The target is the CRISPR-associated endonuclease Cas3-HD from Pyrococcus furiosus.

Target sequence: MSCKAFQGQTLREHIEAMLAAWEIVKNKYIPSIIRVMKTVGVKFTEEDADKFMKTLIILHDVGKCSEVYQKHLSNNEPLRGFRHELVSAYYAYNILKDMFKDETIAFIGALVVMMHHEPILMGQIRSLDKEELTPEVVLDKLRTFNGVMEGTESFIKSMIKEKLGVIPKVPSPTQEDVLREVIRLSVLARHRPDSGKLRMVVGALLIPLVLCDYKGAKEREGESPKFAEVLRVEMMK

Starting binder sequence: QSRDPEVLVDLVKEIMEELAEYGNSKEEIREVAEEMMEFIIENFDDVNDELLDKLKKFLEDFLSS

In silico complex, binder last:
Amino acid sequence: MSCKAFQGQTLREHIEAMLAAWEIVKNKYIPSIIRVMKTVGVKFTEEDADKFMKTLIILHDVGKCSEVYQKHLSNNEPLRGFRHELVSAYYAYNILKDMFKDETIAFIGALVVMMHHEPILMGQIRSLDKEELTPEVVLDKLRTFNGVMEGTESFIKSMIKEKLGVIPKVPSPTQEDVLREVIRLSVLARHRPDSGKLRMVVGALLIPLVLCDYKGAKEREGESPKFAEVLRVEMMK
Amino acid sequence: QSRDPEVLVDLVKEIMEELAEYGNSKEEIREVAEEMMEFIIENFDDVNDELLDKLKKFLEDFLSS
């Protein structure tokens, strides 16, 4: 598999760097992950929290294996508004549902993956309603999605087997499959009576994911790690 | 190229059922369903009047039960 995360780094390299970062910080975050999941009725063991976060790390960027995204990286073709994290959220929902047999775990994990590119301000988590992922916005962001690179499903399956010791069912998405699921997730997240609690839980889970992304990513030209540096300073307090 | 137009109708039904399970009011569910129907009508040419009538009837039956 030669799917790239960005210029000069394969998706495997990116995932492995993030997993290494997670091993460094996980003892600090596992207790808070257990605590926040408990507020939505999910009882994680430490092993469950570790498995959950590793799954999110593996899956958060797999939408970059979309053919449209890979053409952007290799040929400088424009993305035309395509958002790879929506495709990643589709995979996260279905794979977490299979791995944990729990709708809430799958739902929350998919939302975390869907939101992982949002800026996180000091002490403040952006809400889903600020994104306004209405059905029309989701349609617009997925308009050019035409499938993933051949071998993407095998890659996901092998990574989860290698890193977690399980063999999940990995879906094969059409544009309609991704649209349907992401629209459903976004509408439910916005309109459920507990939407405020969901936003708080997702925000808390984004912190360790974004921190691992910063620590695992090589500095890219034109990008600053200022958000992750601020998070690191706050967490050392 | 051609989609199964019942997929979008089934999506609205599924969302309505899930919102009800989460405890949303019938008025909240109606509003969401109507927004979804408007989205479908505006963006998808292959959802014909027969399918829209079927969904409208489902909506009324669901909210009256």
């Amino acid at each position: 598999m030669s799917c790239k995360a960005f210029q000069g780094q394969t998706l495997r390299e990116h995932i492995e760097a993030m997993l290494a970062a997670w091993e460094i910080v996980k003892n600090k975050y596992i207790p808070s992950i257990i605590r926040v999941m408990k507020t939505v009725g999910v009882k994680f063991t430490e092993e469950d929290a570790d498995k959950f976060m590793k799954t999110l790390i593996i899956l958060h960027d797999v939408g970059k294996c979309s053919e449209v995204y890979q053409k952007h990286l290799s040929n400088n073709e424009p993305l035309r508004g395509f958002r790879h994290e929506l495709v990643s959220a589709y995979y996260a929902y279905n794979i977490l549902k299979d791995m944990f047999k729990d709708e809430t775990i799958a739902f929350i994990g998919a939302l975390v993956v869907m939101m992982h590119h949002e800026p996180i301000l000091m002490g403040q988590i952006r809400s889903l309603d600020k994104e306004e992922l209405t059905p029309e916005v989701v349609l617009d962001k997925l308009r050019t999605f035409n499938g993933v690179m051949e071998g993407t499903e095998s890659f996901i399956k092998s990574m989860i087997k290698e890193k977690l010791g399980v063999i999940p069912k990995v879906p094969s998405p059409t544009q309609e499959d991704v649209l349907r699921e992401v629209i459903r997730l976004s509408v439910l997240a916005r309109h459920r009576p507990d939407s405020g609690k969901l936003r708080m839980v997702v925000g808390a889970l984004l912190i360790p994911l974004v921190l691992c992304d910063y620590k695992g990513a090589k500095e890219r030209e034109g990008e600053s790690p200022k958000f992750a540096e601020v998070l690191r300073v706050e967490m050392m307090k | 190229q051609s989609r199964d137009p019942e997929v979008l109708v089934d999506l609205v039904k599924e969302i309505m059922e899930e919102l009800a399970e989460y405890g949303n009011s019938k008025e909240e569910i109606r509003e969401v369903a109507e927004e979804m129907m408007e989205f479908i009508i505006e963006n998808f040419d292959d959802v014909n009047d027969e399918l829209l009538d079927k969904l409208k009837k489902f909506l009324e039956d669901f909210l009256s039960s």

All structures and binding outcomes here are computed predictions rather than measurements.

## Trial 1: Positions 12 and 15

Val12→Ala + Ile15→Leu alters the binder's first helix, where Ile15 rests against target Arg184 and Val187 and Val12 makes no lasting target contact. Carrying both replacements, the binder is predicted to attach more firmly than the starting design.

Leu15 keeps both partners and adds target Leu188, while Ala12 stays off the interface. Leucine's different branching may suit this helical surface, although neither replacement is tested alone. The variant becomes the baseline, the best design so far, on which further replacements are made.

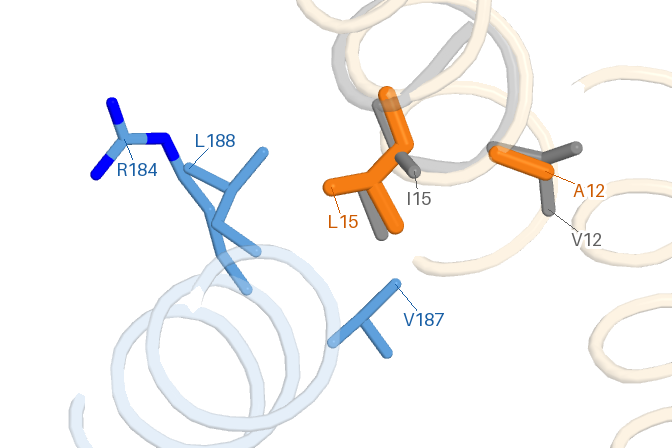
Val12→Ala + Ile15→Leu near target Arg184, Val187 and Leu188, with old side chains gray, new ones orange and target residues blue. The close-ups each come from a single predicted structure, whose polar contacts are dashed; the text goes by what most predictions agree on, which may be fewer bonds.

## Trial 2: Position 14

Glu14→Tyr replaces a first-helix residue that forms salt bridges with target Arg180 and Arg184. The variant is expected to lose affinity.

Tyr14 merely leans on Arg184. Giving up every polar link to these arginines probably costs more than the ring's packing returns.

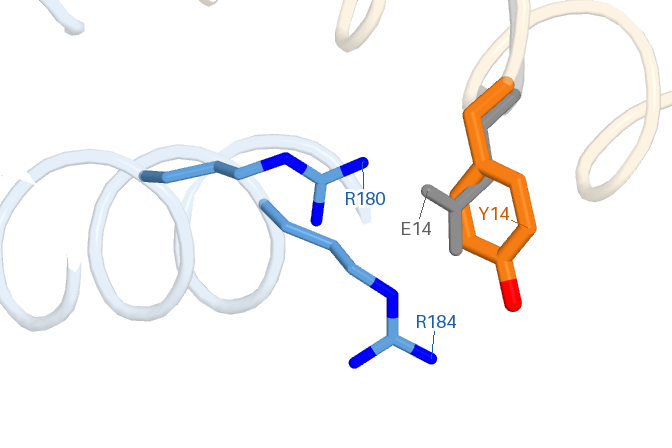
Glu14→Tyr beside target Arg180 and Arg184.

## Trial 3: Position 11

Leu11→Asp changes a first-helix residue nestled among target Arg180, Ile183 and Arg184. The variant's modelled affinity is lower than the baseline's.

Asp11 forms a salt bridge with Arg180, but the leucine's packing disappears, as do both salt bridges of binder Glu14. Arginine has a hydrocarbon stem beneath its charged tip, so this site plausibly needs nonpolar cover despite its charge.

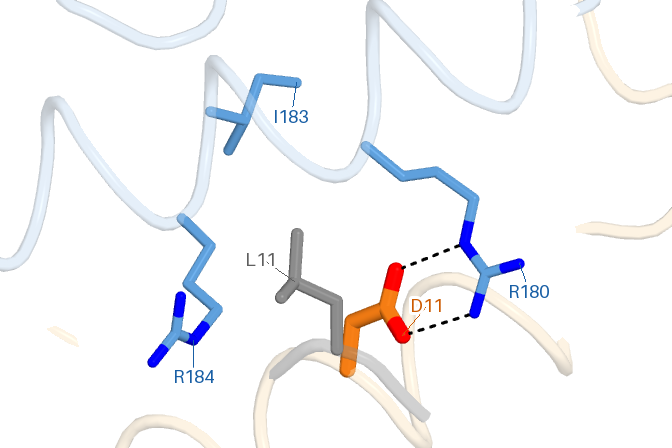
Leu11→Asp among target Arg180, Ile183 and Arg184.

## Trial 4: Position 35

Glu35→Thr lies in the second helix, where the glutamate touches target Pro135 and pairs with target Arg190. With threonine, the binder is predicted to attach less firmly.

Thr35 has no persistent target partner. Its short side chain probably cannot span the gap.

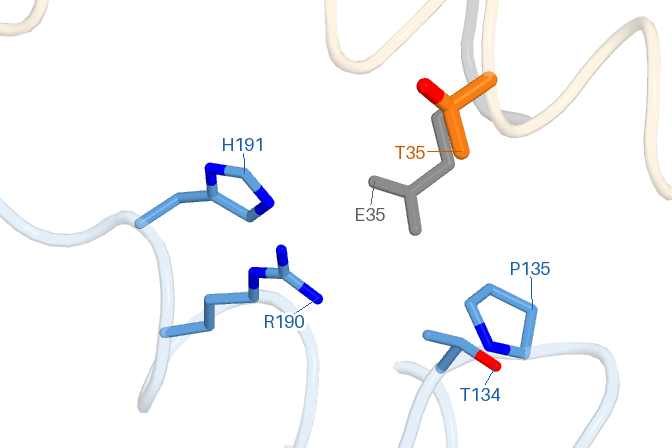
Glu35→Thr near target Pro135, Arg190 and His191.

## Trial 5: Position 24

Asn24→Gln lengthens a loop residue that hydrogen-bonds to the backbone of target His191 and touches target Pro193. The variant is expected to keep roughly the baseline's affinity.

Gln24 preserves both contacts, presumably because it offers the same amide group. The baseline is unchanged.

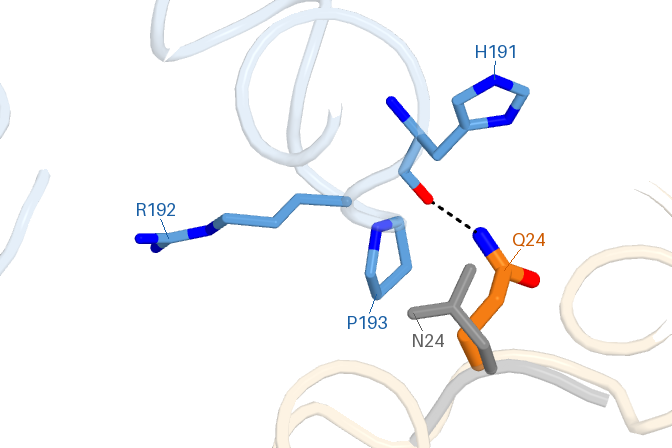
Asn24→Gln beside target His191, Arg192 and Pro193.

## Trial 6: Positions 3 and 7

Arg3→Thr + Val7→Lys alters the start of the first helix, where Arg3 touches target Leu139 and Val7 touches target Glu176 and Arg180. Computed affinity is about the same as the baseline's.

Thr3 meets target Glu176 and Leu179, and Lys7 forms a salt bridge with Glu176. Losses elsewhere, including the bridge from binder Glu14 to target Arg184, may cancel these gains. Neither replacement is kept.

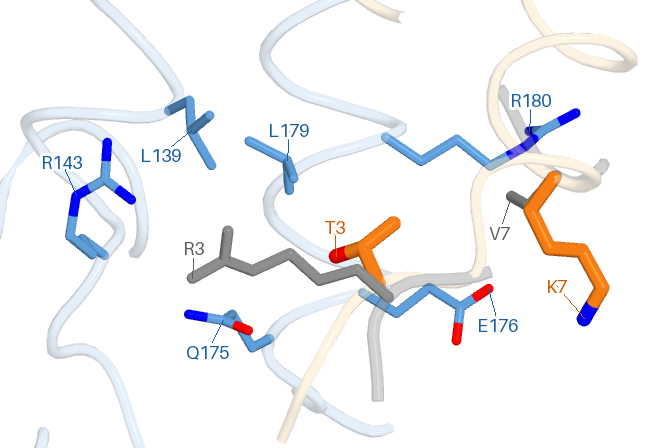
Arg3→Thr + Val7→Lys near target Leu139, Glu176, Leu179 and Arg180.

## Trial 7: Positions 4, 15, 35 and 36

This trial combines Asp4→Arg + Leu15→Tyr + Glu35→Trp + Met36→Trp. Asp4 makes a backbone hydrogen bond to target Glu176, Leu15 contacts target Arg184, Val187 and Leu188, Glu35 reaches target Pro135 and Arg190, and Met36 touches target Ile183. Carrying all four replacements, the binder is predicted to attach far less firmly.

No reliable bound arrangement emerges. Three large rings may overcrowd the interface, but no single replacement can be blamed.

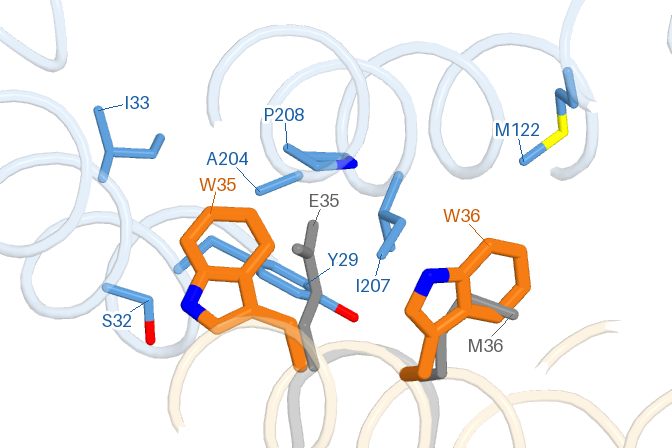
Glu35→Trp + Met36→Trp, with the old binder overlaid on the new pose near target Tyr29, Ile33, Met122 and Ile207.

## Trial 8: Position 24

Asn24→Trp replaces the loop amide that contacts target His191 and Pro193. The variant is expected to lose a great deal of affinity.

The binder's placement becomes uncertain, so new contacts cannot be trusted. Since glutamine is tolerated, the likely difficulty is tryptophan's bulk or its lack of a side-chain amide.

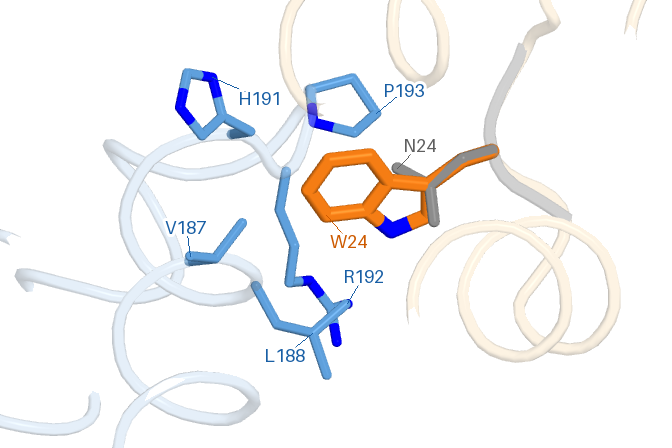
Asn24→Trp, with the old binder overlaid on the new pose near target His191, Arg192 and Pro193.

## Trial 9: Position 4

Asp4→Met changes a first-helix residue linked to target Glu176 by a backbone hydrogen bond. The variant's predicted affinity is higher than the baseline's.

Met4 lies against target Glu176 and Leu179, and binder Asp10 gains a salt bridge with target Arg180. Methionine probably helps by covering nonpolar surface and removing a negative charge near Glu176. This variant becomes the baseline.

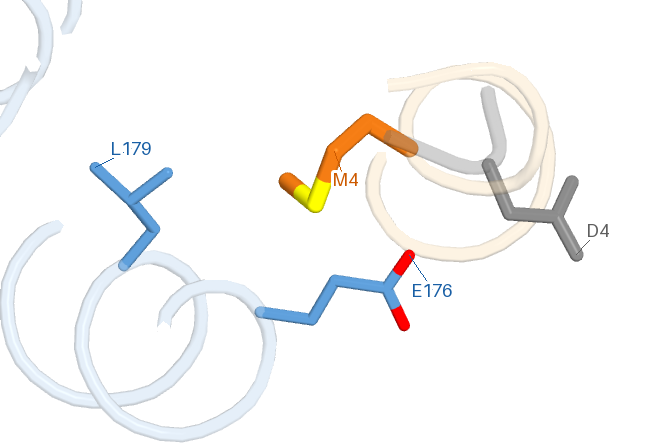
Asp4→Met beside target Glu176 and Leu179.

## Trial 10: Position 43

Asn43→Tyr sits at the end of the second helix, where the asparagine touches target Leu139. With tyrosine, the binder is expected to attach less firmly.

Tyr43 reaches target Glu136 as well as Leu139, while binder Asp10 loses its bridge to target Arg180. The contacts do not clearly explain the decline.

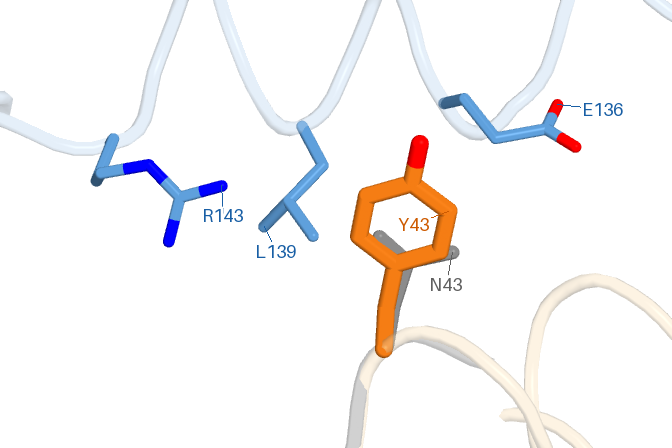
Asn43→Tyr near target Glu136, Leu139 and Arg143.

## Trial 11: Positions 14, 24, 41 and 55

The replacements are Glu14→Gln + Asn24→Gln + Ile41→Val + Leu55→Ile. Glu14 pairs with target Arg180 and Arg184, Asn24 contacts target His191 and Pro193, and binder Ile41 and Leu55, in the second and third helices, lie off the interface. The variant is predicted to lose affinity.

Gln14 hydrogen-bonds to Arg180, Gln24 preserves the loop contacts, and Val41 and Ile55 remain clear of the target. The latter two might disturb the binder's own packing, but this trial does not isolate them.

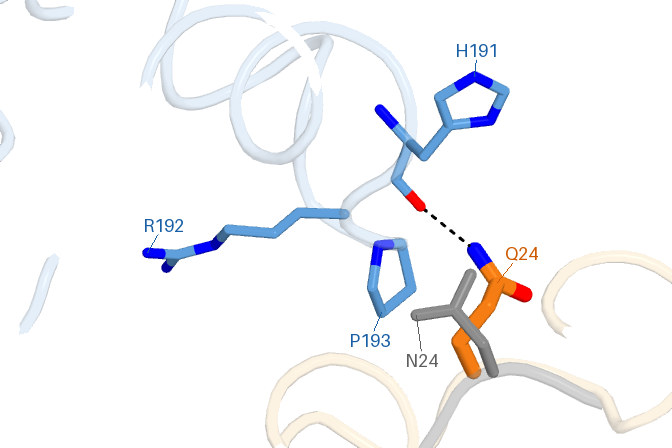
Asn24→Gln, one of this trial's replacements, near target His191, Arg192 and Pro193.

## Trial 12: Position 14

Glu14→Gln alone removes the charge that pairs with target Arg180 and Arg184. Modelled affinity is about equal to the baseline's.

Gln14 hydrogen-bonds to Arg180. Set beside the tyrosine result, this suggests that a polar link suffices here, even without a charge. The baseline keeps Glu14.

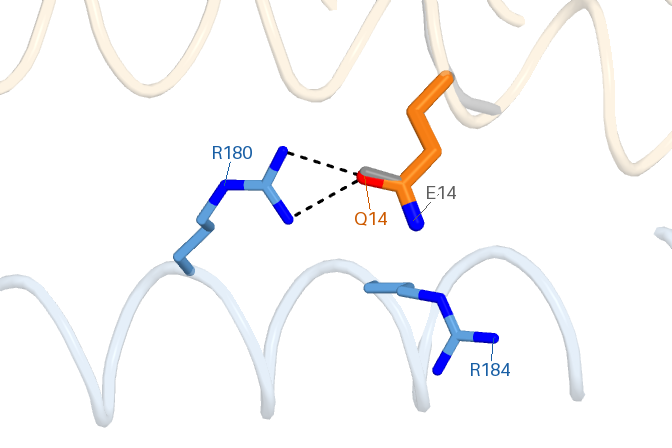
Glu14→Gln beside target Arg180 and Arg184.

## Trial 13: Positions 14, 24, 35 and 64

This trial combines Glu14→Gln + Asn24→Gln + Glu35→Met + Ser64→Ala. Binder Glu14 and Asn24 start with the contacts given in trial 11. Glu35 pairs with target Arg190 and hydrogen-bonds to target His191, while Ser64, in the binder's third helix, has no regular target partner. Carrying these replacements, the binder is predicted to attach more firmly.

The glutamines behave as before, Ala64 stays off the interface, and Met35 settles against target Pro135 and Val187. Binder Glu28 now hydrogen-bonds to His191. Because each glutamine is roughly neutral alone, Met35's nonpolar packing is a plausible contributor, but the gain belongs to the set. All four enter the baseline.

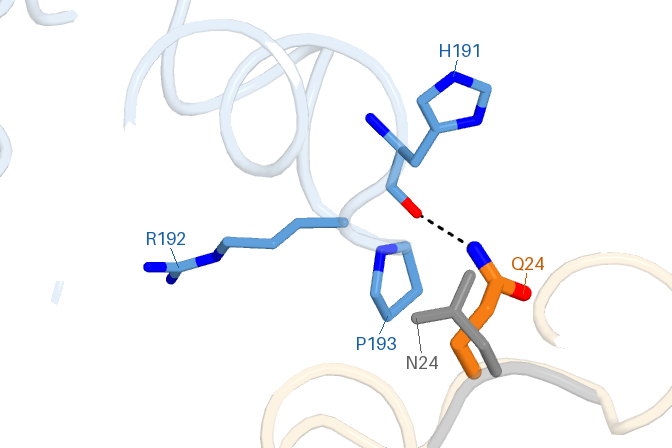
Asn24→Gln from this combination, beside target His191, Arg192 and Pro193.

## Trial 14: Positions 4, 22, 36 and 39

The replacements are Met4→Tyr + Tyr22→Arg + Met36→Ile + Phe39→Ile. Met4 touches target Glu176 and Leu179, Tyr22 engages target Arg192 and Pro193, Met36 meets target Ile183, and Phe39 covers target Pro135, Glu136, Leu139 and Ile183. The variant is expected to lose affinity sharply.

Tyr4 contacts target Leu139, Gln175 and Leu179. Arg22 pairs with target Glu103 but approaches the target's positive Arg184 and Arg192. Ile36 loses contact, and Ile39 retains only Pro135 and Glu136. Repulsion and thinner packing may both contribute.

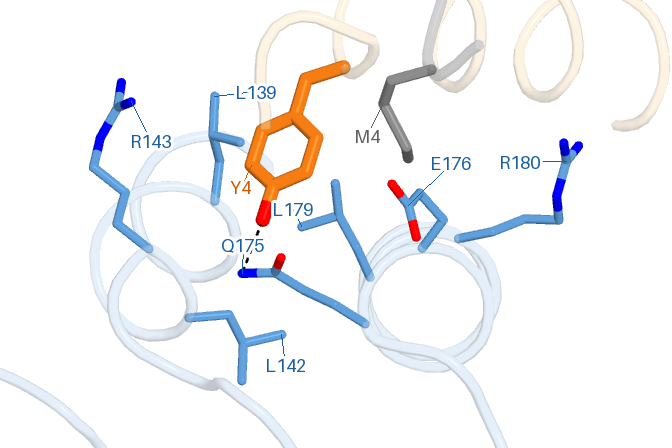
Met4→Tyr near target Leu139, Gln175, Glu176 and Leu179.

## Trial 15: Position 32

Val32→Arg replaces a second-helix residue resting on target His191. Computed affinity is far lower than the baseline's.

The prediction yields no dependable complex. A long, charged side chain probably cannot fit where the compact valine sits.

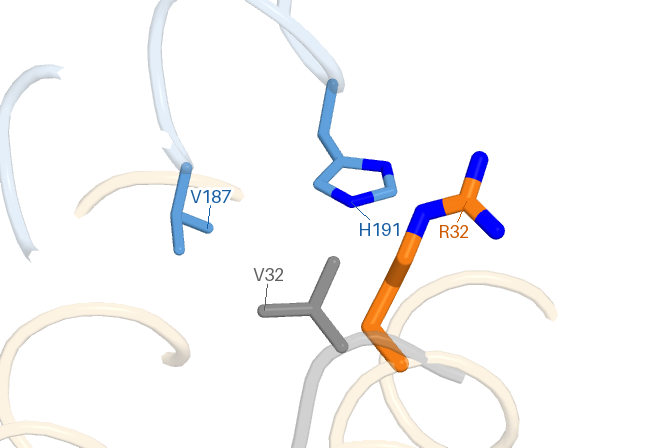
Val32→Arg near target Val187 and His191.

## Trial 16: Position 35

Met35→Tyr exchanges the side chain lying against target Pro135 and Val187. With tyrosine, the binder is predicted to attach less firmly.

Tyr35 keeps Pro135 and hydrogen-bonds to target Glu136 but loses Val187, and binder Met36 parts from target Ile183. A rigid ring seemingly follows this surface less well than flexible methionine.

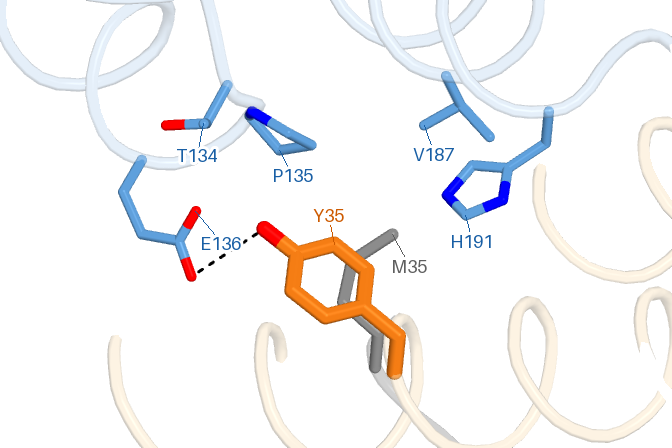
Met35→Tyr near target Pro135, Glu136 and Val187.

## What the predictions favor

The best design comes from trial 13 and is predicted to bind far better than the start. It carries Asp4→Met + Val12→Ala + Glu14→Gln + Ile15→Leu + Asn24→Gln + Glu35→Met + Ser64→Ala.

Final binder sequence: QSRMPEVLVDLAKQLMEELAEYGQSKEEIREVAEMMMEFIIENFDDVNDELLDKLKKFLEDFLAS

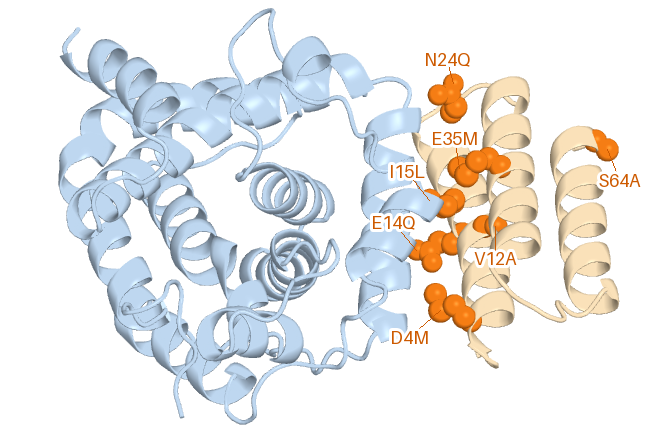
The final complex, with the target pale blue, the binder pale orange and side chains that differ from the start as orange spheres.

The predictions favor a nonpolar face along the target helix running from Glu176 to His191. Binder Met4, Leu11, Leu15, Leu19, Val32 and Met36 supply it, while Met35 and Phe39 extend it toward target Pro135 and Leu139. Flexible nonpolar chains appear to suit positions 4 and 35, leucine positions 11 and 15, and a compact residue position 32.

Around this face, the models favor polar links: glutamate or glutamine at binder position 14 for target Arg180, and asparagine or glutamine at position 24 for the backbone of target His191. Binder Asp10, Glu18 and Tyr22 also engage the target's arginines, though none is tested alone.

The predictions argue against aspartate at binder position 11, arginine at 32, short threonine at 35, and the aromatic rings tried at 14, 24, 35 and 43. With less certainty, since they occur together, they also disfavor a positive charge at 22 and isoleucine at 36 and 39.